The target was an RNase H1/viroplasmin domain-containing protein from Bacillota.

Target sequence: MAKKKIYAVRKGHKTGLFYTWDECKKAVHGYSGAEYKGFLTKEEAEAFLNIGAAKIITNKNSSRQQLV

Starting antibody Fv, numbered sequentially along each chain: VH: EVQLQQSGAEIVRSGASVKLSCAASGFSVNDNYVHWVKQRPEQGLEWIGWILASYGRIAYAPKFQGKATMTADTSSNTAYLQLSRLTSEDTAVYFCNGTYYDDDDELKSYWGQGTTLTVSS VL: DVLMTQTPLSLPVSLGDQASISCRSSQSLLQNDEHIFLEWYLQKPGQSPKLLIYKASDRASGVPDRFSGSGSGTDFTLKISRVEAEDLGVYYCFQDLHIPRTFGGGTKLEIK

The two are predicted to dock like this:
């Protein structure tokens, strides 16, 4: 069963989230050192961009201790 | 229905230039890759380059750098291939090829009928 | 340039035979574990090429299921389970990852 992926591009001609492979390919193709990955959920894709990494870090910090 | 209609056969003298066209319907020349491919008589396929006009990007195979110039005209939805300083080595059929992945991530690959270029001495 | 080596160069068959065509690339065609940039095209005499297979194994719309593609990385195979007259022509593999983009040399499928 092939589910649609959401593509996160860290390094490319354009960065961010792309909801089709066609748009992701245009954003990365021919870019030296392109960094991208497809995910089944938006939350995972955002984590890959470091948007969700900040979110993941925030959740860990919220569940452990207050850091200032 | 997608169609890529290429310009008619050309006979051109050595040393001249020629501009070949690929007029699209049902396919956006601005938004999608348009490739150009050369096929010499009784030979295989040779990639010239692609243009992606919406991103302002073009790539040429090194062999065609300085020989070929690809452009796109969004208002007429037409791609062009210009070949300069023609020699007998440029005698070939030239294809345009438009590609994209649809919303189901399926590759669509549409080809023009080809333009025969003959370079005479 | 990525070299695409097809074998055999000529493949004579009888109708109903199975046919198998190999394509090797000098560099991997898998990028980021996301996409395999290997395509197969059929060109019949006097015609433009027609897409058969993309992503090494996915059939394009309208392509009969007797065509199958396999492989990843650098070694790829196109199989035709039962050759029909409409399948005759020249088969090309094509890589769409590395610049310049490159075709294999072609495999002519023809009647014995």
């Amino acid at each position: 069963m092939a589910k649609k992926k959401i593509y996160a591009v860290r390094k490319g001609h354009k960065t961010g989230l792309f909801y089709t492979w066609d748009e992701c390919k245009k954003a990365v193709h021919g870019y030296s050192g392109a960094e991208y990955k497809g995910f089944l959920t938006k939350e995972e894709a955002e984590a890959f961009l470091n948007i969700g990494a900040a979110k993941i870090i925030t959740n860990k910090n919220s569940s452990r201790q207050q850091l200032v | 229905e997608v169609q890529l209609q290429q310009s008619g056969a050309e006979i051109v003298r050595s040393g001249a230039s020629v501009k070949l066209s690929c007029a699209a319907s049902g396919f956006s020349v601005n938004d999608n890759y348009v490739h150009w491919v050369k096929q010499r008589p009784e030979q295989g396929l040779e990639w010239i380059g692609w243009i992606l006009a919406s991103y302002g990007r073009i790539a040429y195979a090194p062999k065609f750098q300085g020989k070929a110039t690809m452009t796109a005209d969004t208002s007429s939805n037409t791609a062009y291939l210009q070949l300069s300083r023609l020699t007998s080595e440029d005698t070939a059929v030239y294809f345009c090829n438009g590609t994209y992945y649809d919303d189901d991530d399926e590759l669509k690959s549409y080809w023009g009928q080809g333009t025969t270029l003959t370079v005479s001495s | 340039d990525v070299l695409m080596t097809q074998t055999p160069l000529s493949l004579p068959v009888s109708l109903g035979d199975q046919a198998s065509i190999s394509c090797r690339s000098s560099q991997s065609l898998l990028q980021n574990d996301e996409h395999i940039f290997l395509e197969w095209y059929l060109q019949k005499p006097g015609q433009s090429p027609k897409l058969l297979i993309y992503k090494a194994s996915d059939r394009a719309s309208g392509v009969p299921d007797r065509f199958s593609g396999s492989g990843s990385g650098t070694d790829f195979t196109l199989k035709i389970s039962r050759v029909e007259a409409e399948d005759l022509g020249v088969y090309y593999c094509f890589q769409d990852l590395h610049i310049p983009r490159t075709f294999g040399g072609g495999t002519k499928l023809e009647i014995k």

All structures and binding effects here were predicted by computer, and none was measured.

## Candidate 1: heavy-chain L52G

Heavy-chain L52, in CDR-H2, rested against target K26. Our model estimated that L52G greatly diminished binding, so the starting design remained the template for further swaps. The complex could no longer be placed reliably. Glycine probably removed nonpolar support for the lysine's long side chain, and may also have loosened the loop.

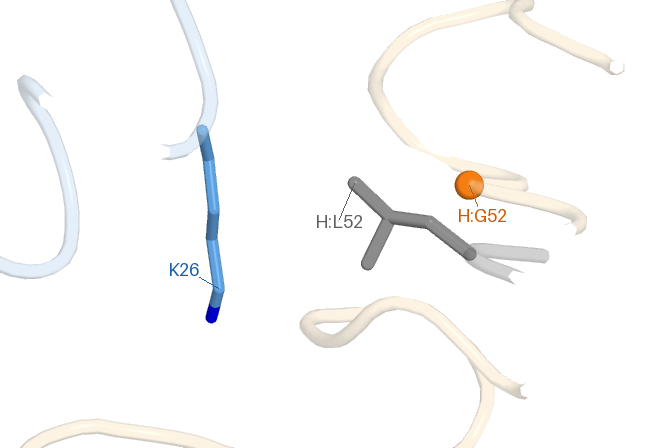
Heavy-chain L52G beside target K26, with the old side chain gray, the new one orange and the target blue. The close-ups each come from a single predicted structure, whose polar contacts are dashed; the text goes by what most predictions agree on, which may be fewer bonds.

## Candidate 2: heavy-chain N30Y and Y100S

Heavy-chain N30, in CDR-H1, had no lasting target contact, while Y100, in CDR-H3, grazed target D22. Together, N30Y and Y100S were expected to raise affinity, and both entered the template. Y30 still made no steady contact and S100 only brushed D22, leaving the gain unexplained.

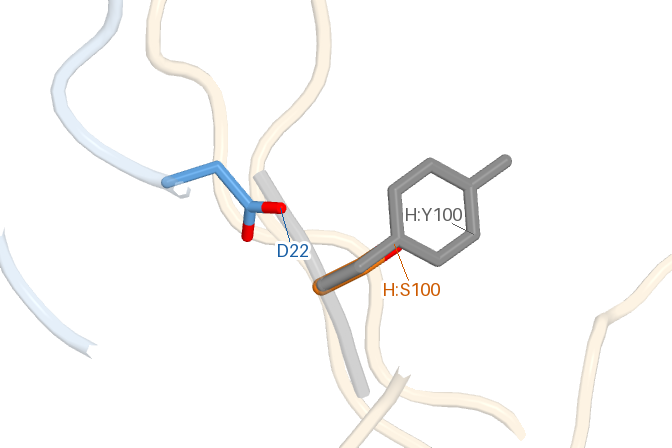
Heavy-chain Y100S beside target D22.

## Candidate 3: heavy-chain D103E

Heavy-chain D103, in CDR-H3, lay just within reach of target K4. Given D103E, the antibody was predicted to bind about as before, and the swap was dropped. E103 hydrogen-bonded to K4 through its backbone, which needs no particular side chain.

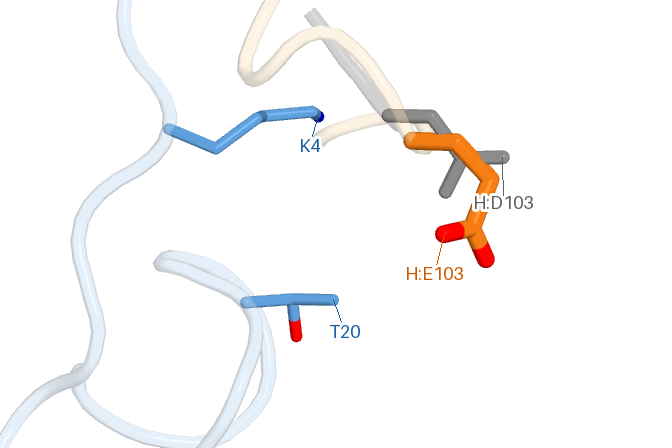
Heavy-chain D103E with target K4 and T20.

## Candidate 4: heavy-chain R57G

Heavy-chain R57, in CDR-H2, lay against target H13 and hydrogen-bonded to both H13 and the backbone of target H29. For predicted binding, R57G was detrimental, and arginine stayed. Glycine kept none of these contacts, and light-chain N32 lost its bond to the target Y36 backbone. Position 57 seemed to need a side chain that could reach the target.

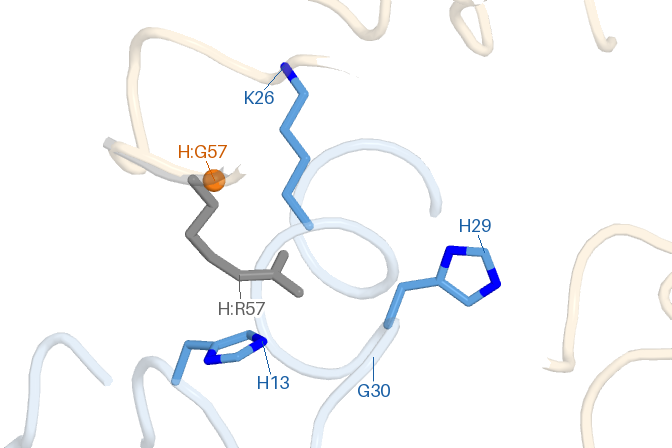
Heavy-chain R57G with target H13, K26, H29 and G30.

## Candidate 5: heavy-chain Y101E

Heavy-chain Y101, in CDR-H3, packed against the target helix at W21, D22 and K25, with a backbone hydrogen bond to D22. The prediction classed Y101E as affinity-reducing, so it was discarded.

Glutamate kept those contacts and added a salt bridge to K25, but other contacts shifted, and heavy-chain D105 lost its bond to the W21 backbone. The salt bridge probably could not make up for losing a broad ring and putting a negative charge near D22.

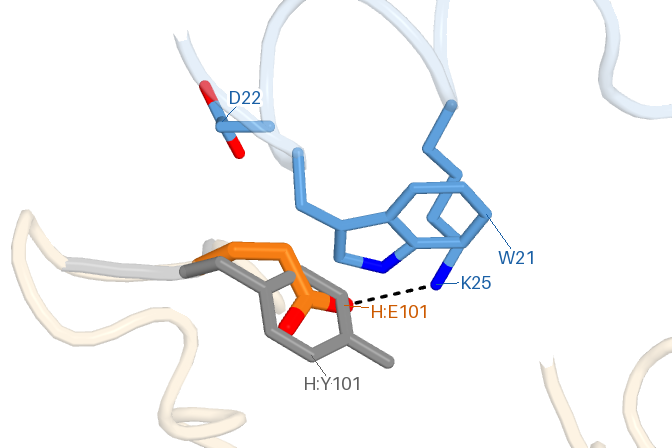
Heavy-chain Y101E with target W21, D22 and K25.

## Candidate 6: heavy-chain Y33F

Heavy-chain Y33, in CDR-H1, leaned on target K25. Applied to the template, Y33F favored binding in the model and was carried forward. F33 touched target K26 and H29 as well as K25. Shedding the hydroxyl may have let the ring settle among them, outweighing losses that included heavy-chain R57's bond to the H29 backbone.

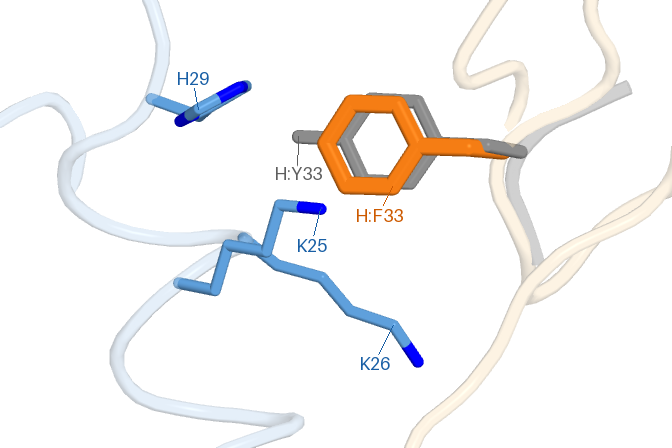
Heavy-chain Y33F with target K25, K26 and H29.

## Candidate 7: heavy-chain D103E

In the updated template, heavy-chain D103 still only skimmed target K4. Our model estimated that D103E did not appreciably change binding, and aspartate stayed. E103 held no steady contact this time, suggesting that its extra length found no useful partner.

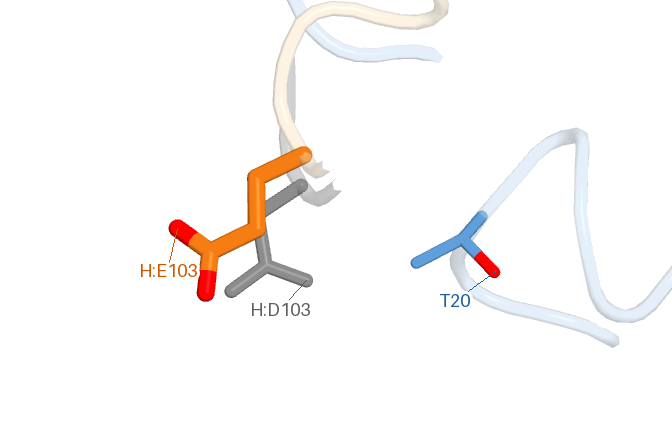
Heavy-chain D103E near target T20.

## Candidate 8: light-chain R101A

Light-chain R101, in CDR-L3, pressed against target H29 and hydrogen-bonded to it. R101A was expected to raise affinity, and it joined the template.

Alanine made no lasting contact, but heavy-chain W50 now packed against H29, and the heavy-chain D103 backbone bonded to target K4. Removing the bulky, charged arginine may have let the histidine find a better partner in the tryptophan ring.

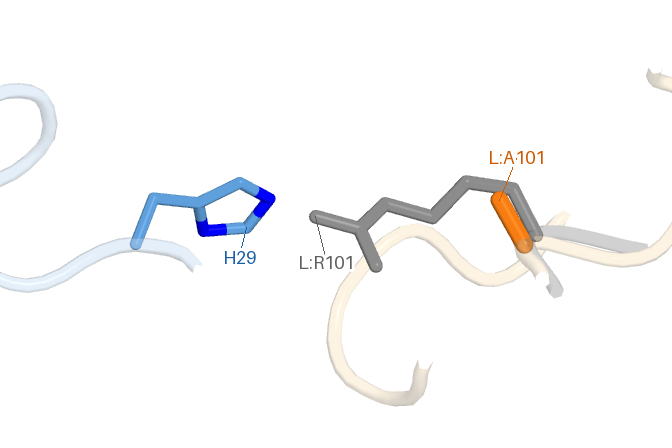
Light-chain R101A beside target H29.

## Candidate 9: heavy-chain D31Y

Heavy-chain D31, in CDR-H1, hydrogen-bonded to target K26 through its backbone. With D31Y, the antibody was predicted to bind much the same, so the template was unchanged. The bond survived, and the ring found nothing new to touch.

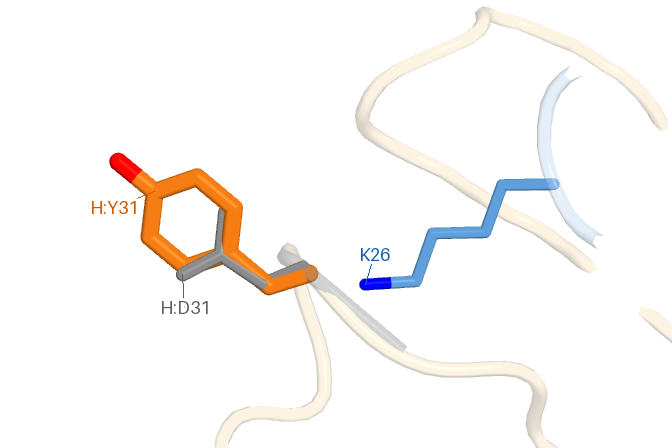
Heavy-chain D31Y beside target K26.

## Candidate 10: heavy-chain L52A and light-chain H35F

Heavy-chain L52 supported target K26, while light-chain H35, in CDR-L1, both packed against and hydrogen-bonded to target W21. As far as modelled binding went, L52A with H35F was detrimental, and neither was kept.

A52 fell short of K26, F35 kept the packing without the hydrogen bond, and light-chain E34 lost its packing against target K37. Either swap could have been responsible.

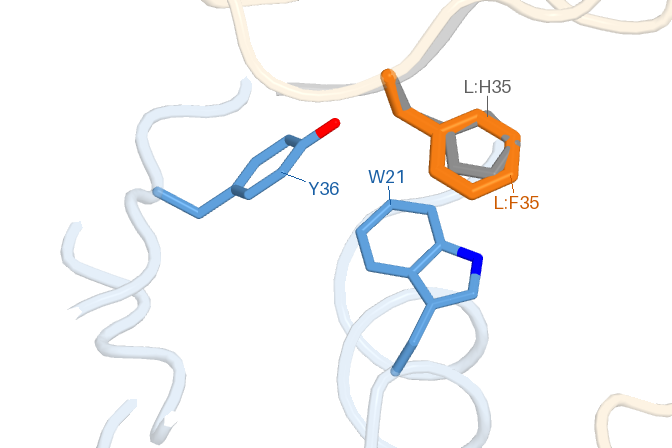
Light-chain H35F with target W21 and Y36.

## Candidate 11: light-chain D58N

Light-chain D58, in CDR-L2, had no stable contact with the target. D58N was predicted to be affinity-neutral and was set aside. Asparagine made no contact either, so the charge here was probably too distant to matter.

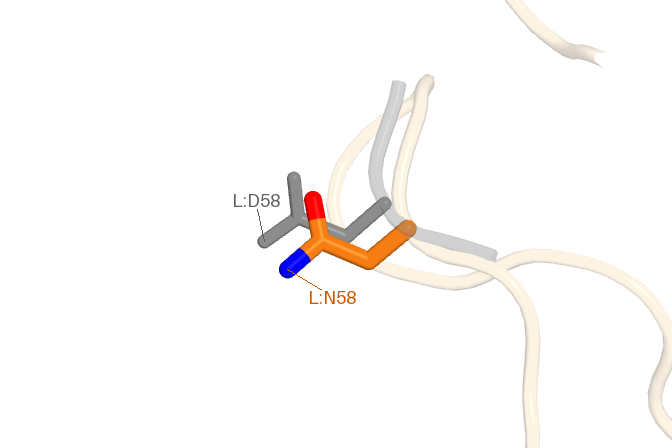
Light-chain D58N, with no target residue close enough to draw.

## Candidate 12: heavy-chain R57H

Heavy-chain R57 now packed against and hydrogen-bonded to target H13 alone. On this template, R57H was computed to be binding-neutral, and it was not adopted. Histidine lost the bond but kept the packing. Set beside the glycine result, this suggested that covering H13 mattered more than bonding to it.

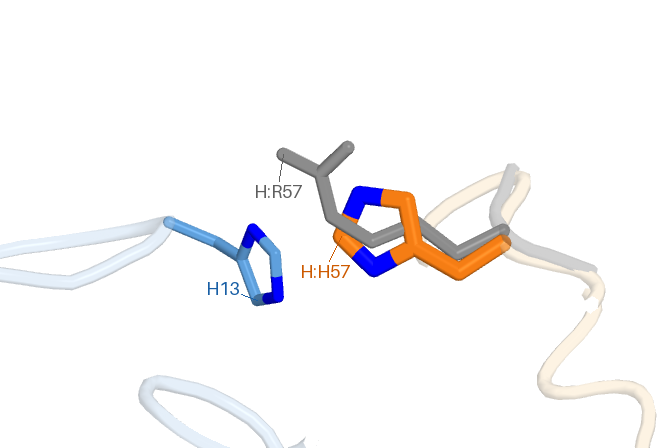
Heavy-chain R57H beside target H13.

## Candidate 13: heavy-chain L52F and Y55S

Heavy-chain L52 touched target K26, and its CDR-H2 neighbor Y55 spanned target H13, K14, K26 and A27. Our model estimated that L52F with Y55S left binding about the same, and the template stood.

F52 maintained the K26 contact, while S55 lost all of tyrosine's. Heavy-chain R57 gained bonds to the target backbone at K26 and H29. These, or the larger F52, may have compensated, so position 55 was not necessarily dispensable.

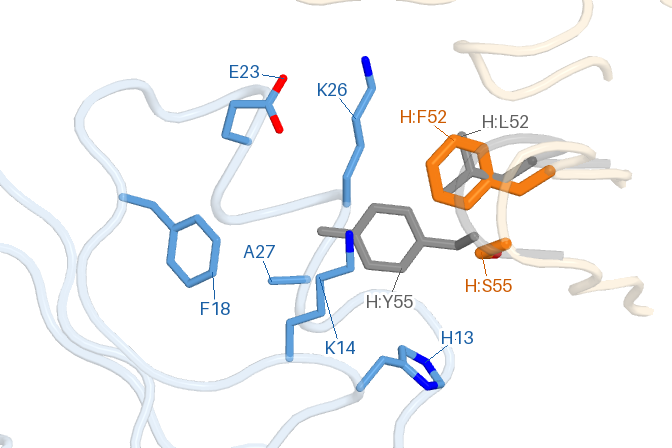
Heavy-chain L52F and Y55S with target H13, K14, F18, E23, K26 and A27.

## Candidate 14: heavy-chain Y55W and light-chain F37E

Heavy-chain Y55 covered target H13, K14, K26 and A27, while light-chain F37, in CDR-L1, packed against target W21, K25 and H29. Y55W and F37E together were expected to lower affinity, and both were dropped.

W55 preserved tyrosine's contacts, but E37 merely grazed W21. Light-chain E34 also lost its salt bridge to target K5 and its packing on Y36, although the heavy chain gained hydrogen bonds. Losing the F37 ring seemed the likelier cause, but neither swap was tested alone.

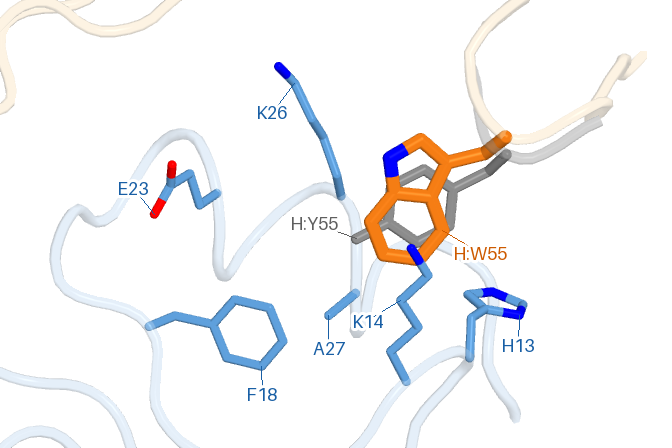
Heavy-chain Y55W with target H13, K14, F18, E23, K26 and A27.

## Candidate 15: heavy-chain D31E

Heavy-chain D31 still met target K26 through a backbone hydrogen bond. Given D31E, the antibody was predicted to bind no differently, and aspartate remained. Glutamate kept that bond, as tyrosine had, consistent with the side chain contributing little.

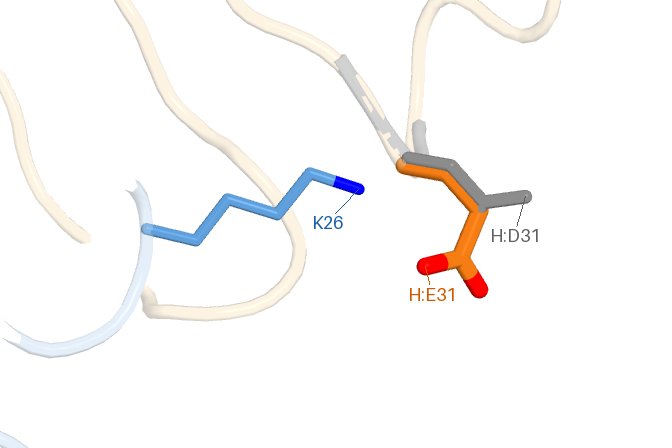
Heavy-chain D31E beside target K26.

## Candidate 16: heavy-chain D103Q

The backbone of heavy-chain D103 was hydrogen-bonded to target K4. For predicted binding, D103Q was neutral, and it was left out. Glutamine retained the bond, so a negative charge appeared unnecessary despite the nearby lysine.

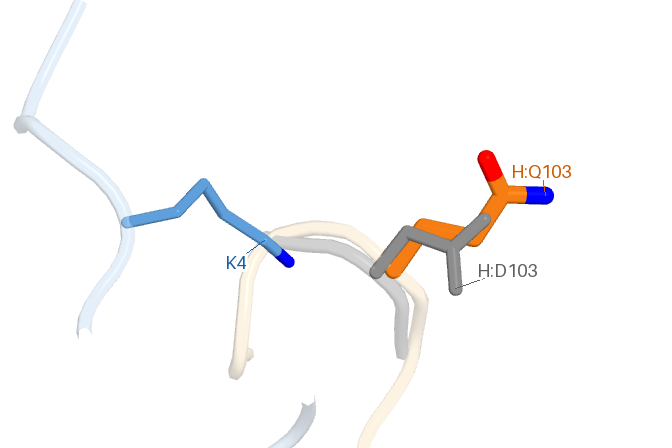
Heavy-chain D103Q beside target K4.

## Candidate 17: heavy-chain S100Y

Heavy-chain S100 lightly touched target D22, and S100Y restored the starting residue. The model classed this as affinity-neutral, so serine stayed. Tyrosine also only brushed D22. This hinted that heavy-chain N30Y had supplied candidate 2's gain, though the template had changed since then.

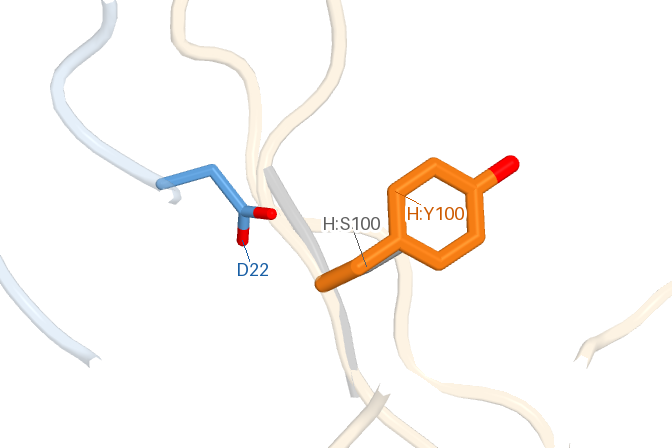
Heavy-chain S100Y beside target D22.

## Candidate 18: heavy-chain F33N

Heavy-chain F33 nestled against target K25, K26 and H29. Applied to the template, F33N disfavored binding in the model and was discarded. Asparagine scarcely reached K25 and lost the other contacts. With the tyrosine result, this pointed to a site suited to a large, nonpolar ring.

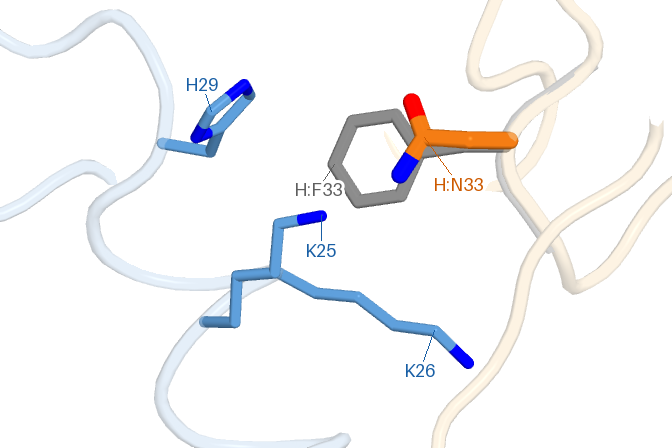
Heavy-chain F33N with target K25, K26 and H29.

## What the predictions favored

The best design was candidate 8, carrying heavy-chain N30Y, Y33F and Y100S and light-chain R101A. It was predicted to bind far better than the start, with a confidently modelled interface.

Final sequences: VH: EVQLQQSGAEIVRSGASVKLSCAASGFSVYDNFVHWVKQRPEQGLEWIGWILASYGRIAYAPKFQGKATMTADTSSNTAYLQLSRLTSEDTAVYFCNGTSYDDDDELKSYWGQGTTLTVSS VL: DVLMTQTPLSLPVSLGDQASISCRSSQSLLQNDEHIFLEWYLQKPGQSPKLLIYKASDRASGVPDRFSGSGSGTDFTLKISRVEAEDLGVYYCFQDLHIPATFGGGTKLEIK

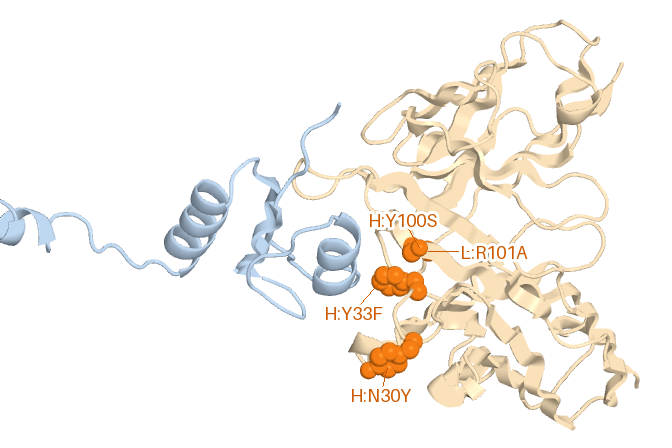
The final complex, with the target pale blue, the antibody pale orange and side chains that differ from the start as orange spheres.

The predictions favored aromatic and nonpolar cover over target W21, K25, K26 and H29. That meant phenylalanine at heavy-chain 33, tyrosine at heavy-chain 101, a bulky hydrophobe such as leucine at heavy-chain 52, and probably phenylalanine at light-chain 37. Alanine was preferred to arginine at light-chain 101, apparently making way for heavy-chain W50. Target H13 was served by arginine or histidine at heavy-chain 57, with heavy-chain Y55 alongside.

Light-chain Q31, N32 and E34 held the target strand around Y36, H35 bonded to W21, and E34 and D96 formed salt bridges with target K5 and K25, though none was tested alone. Heavy-chain 31 and 103 bonded through their backbones and tolerated every swap tried.

The predictions argued against glycine at heavy-chain 52 or 57, a small polar residue at heavy-chain 33, and trading interface rings for acids, even beside the target's lysines.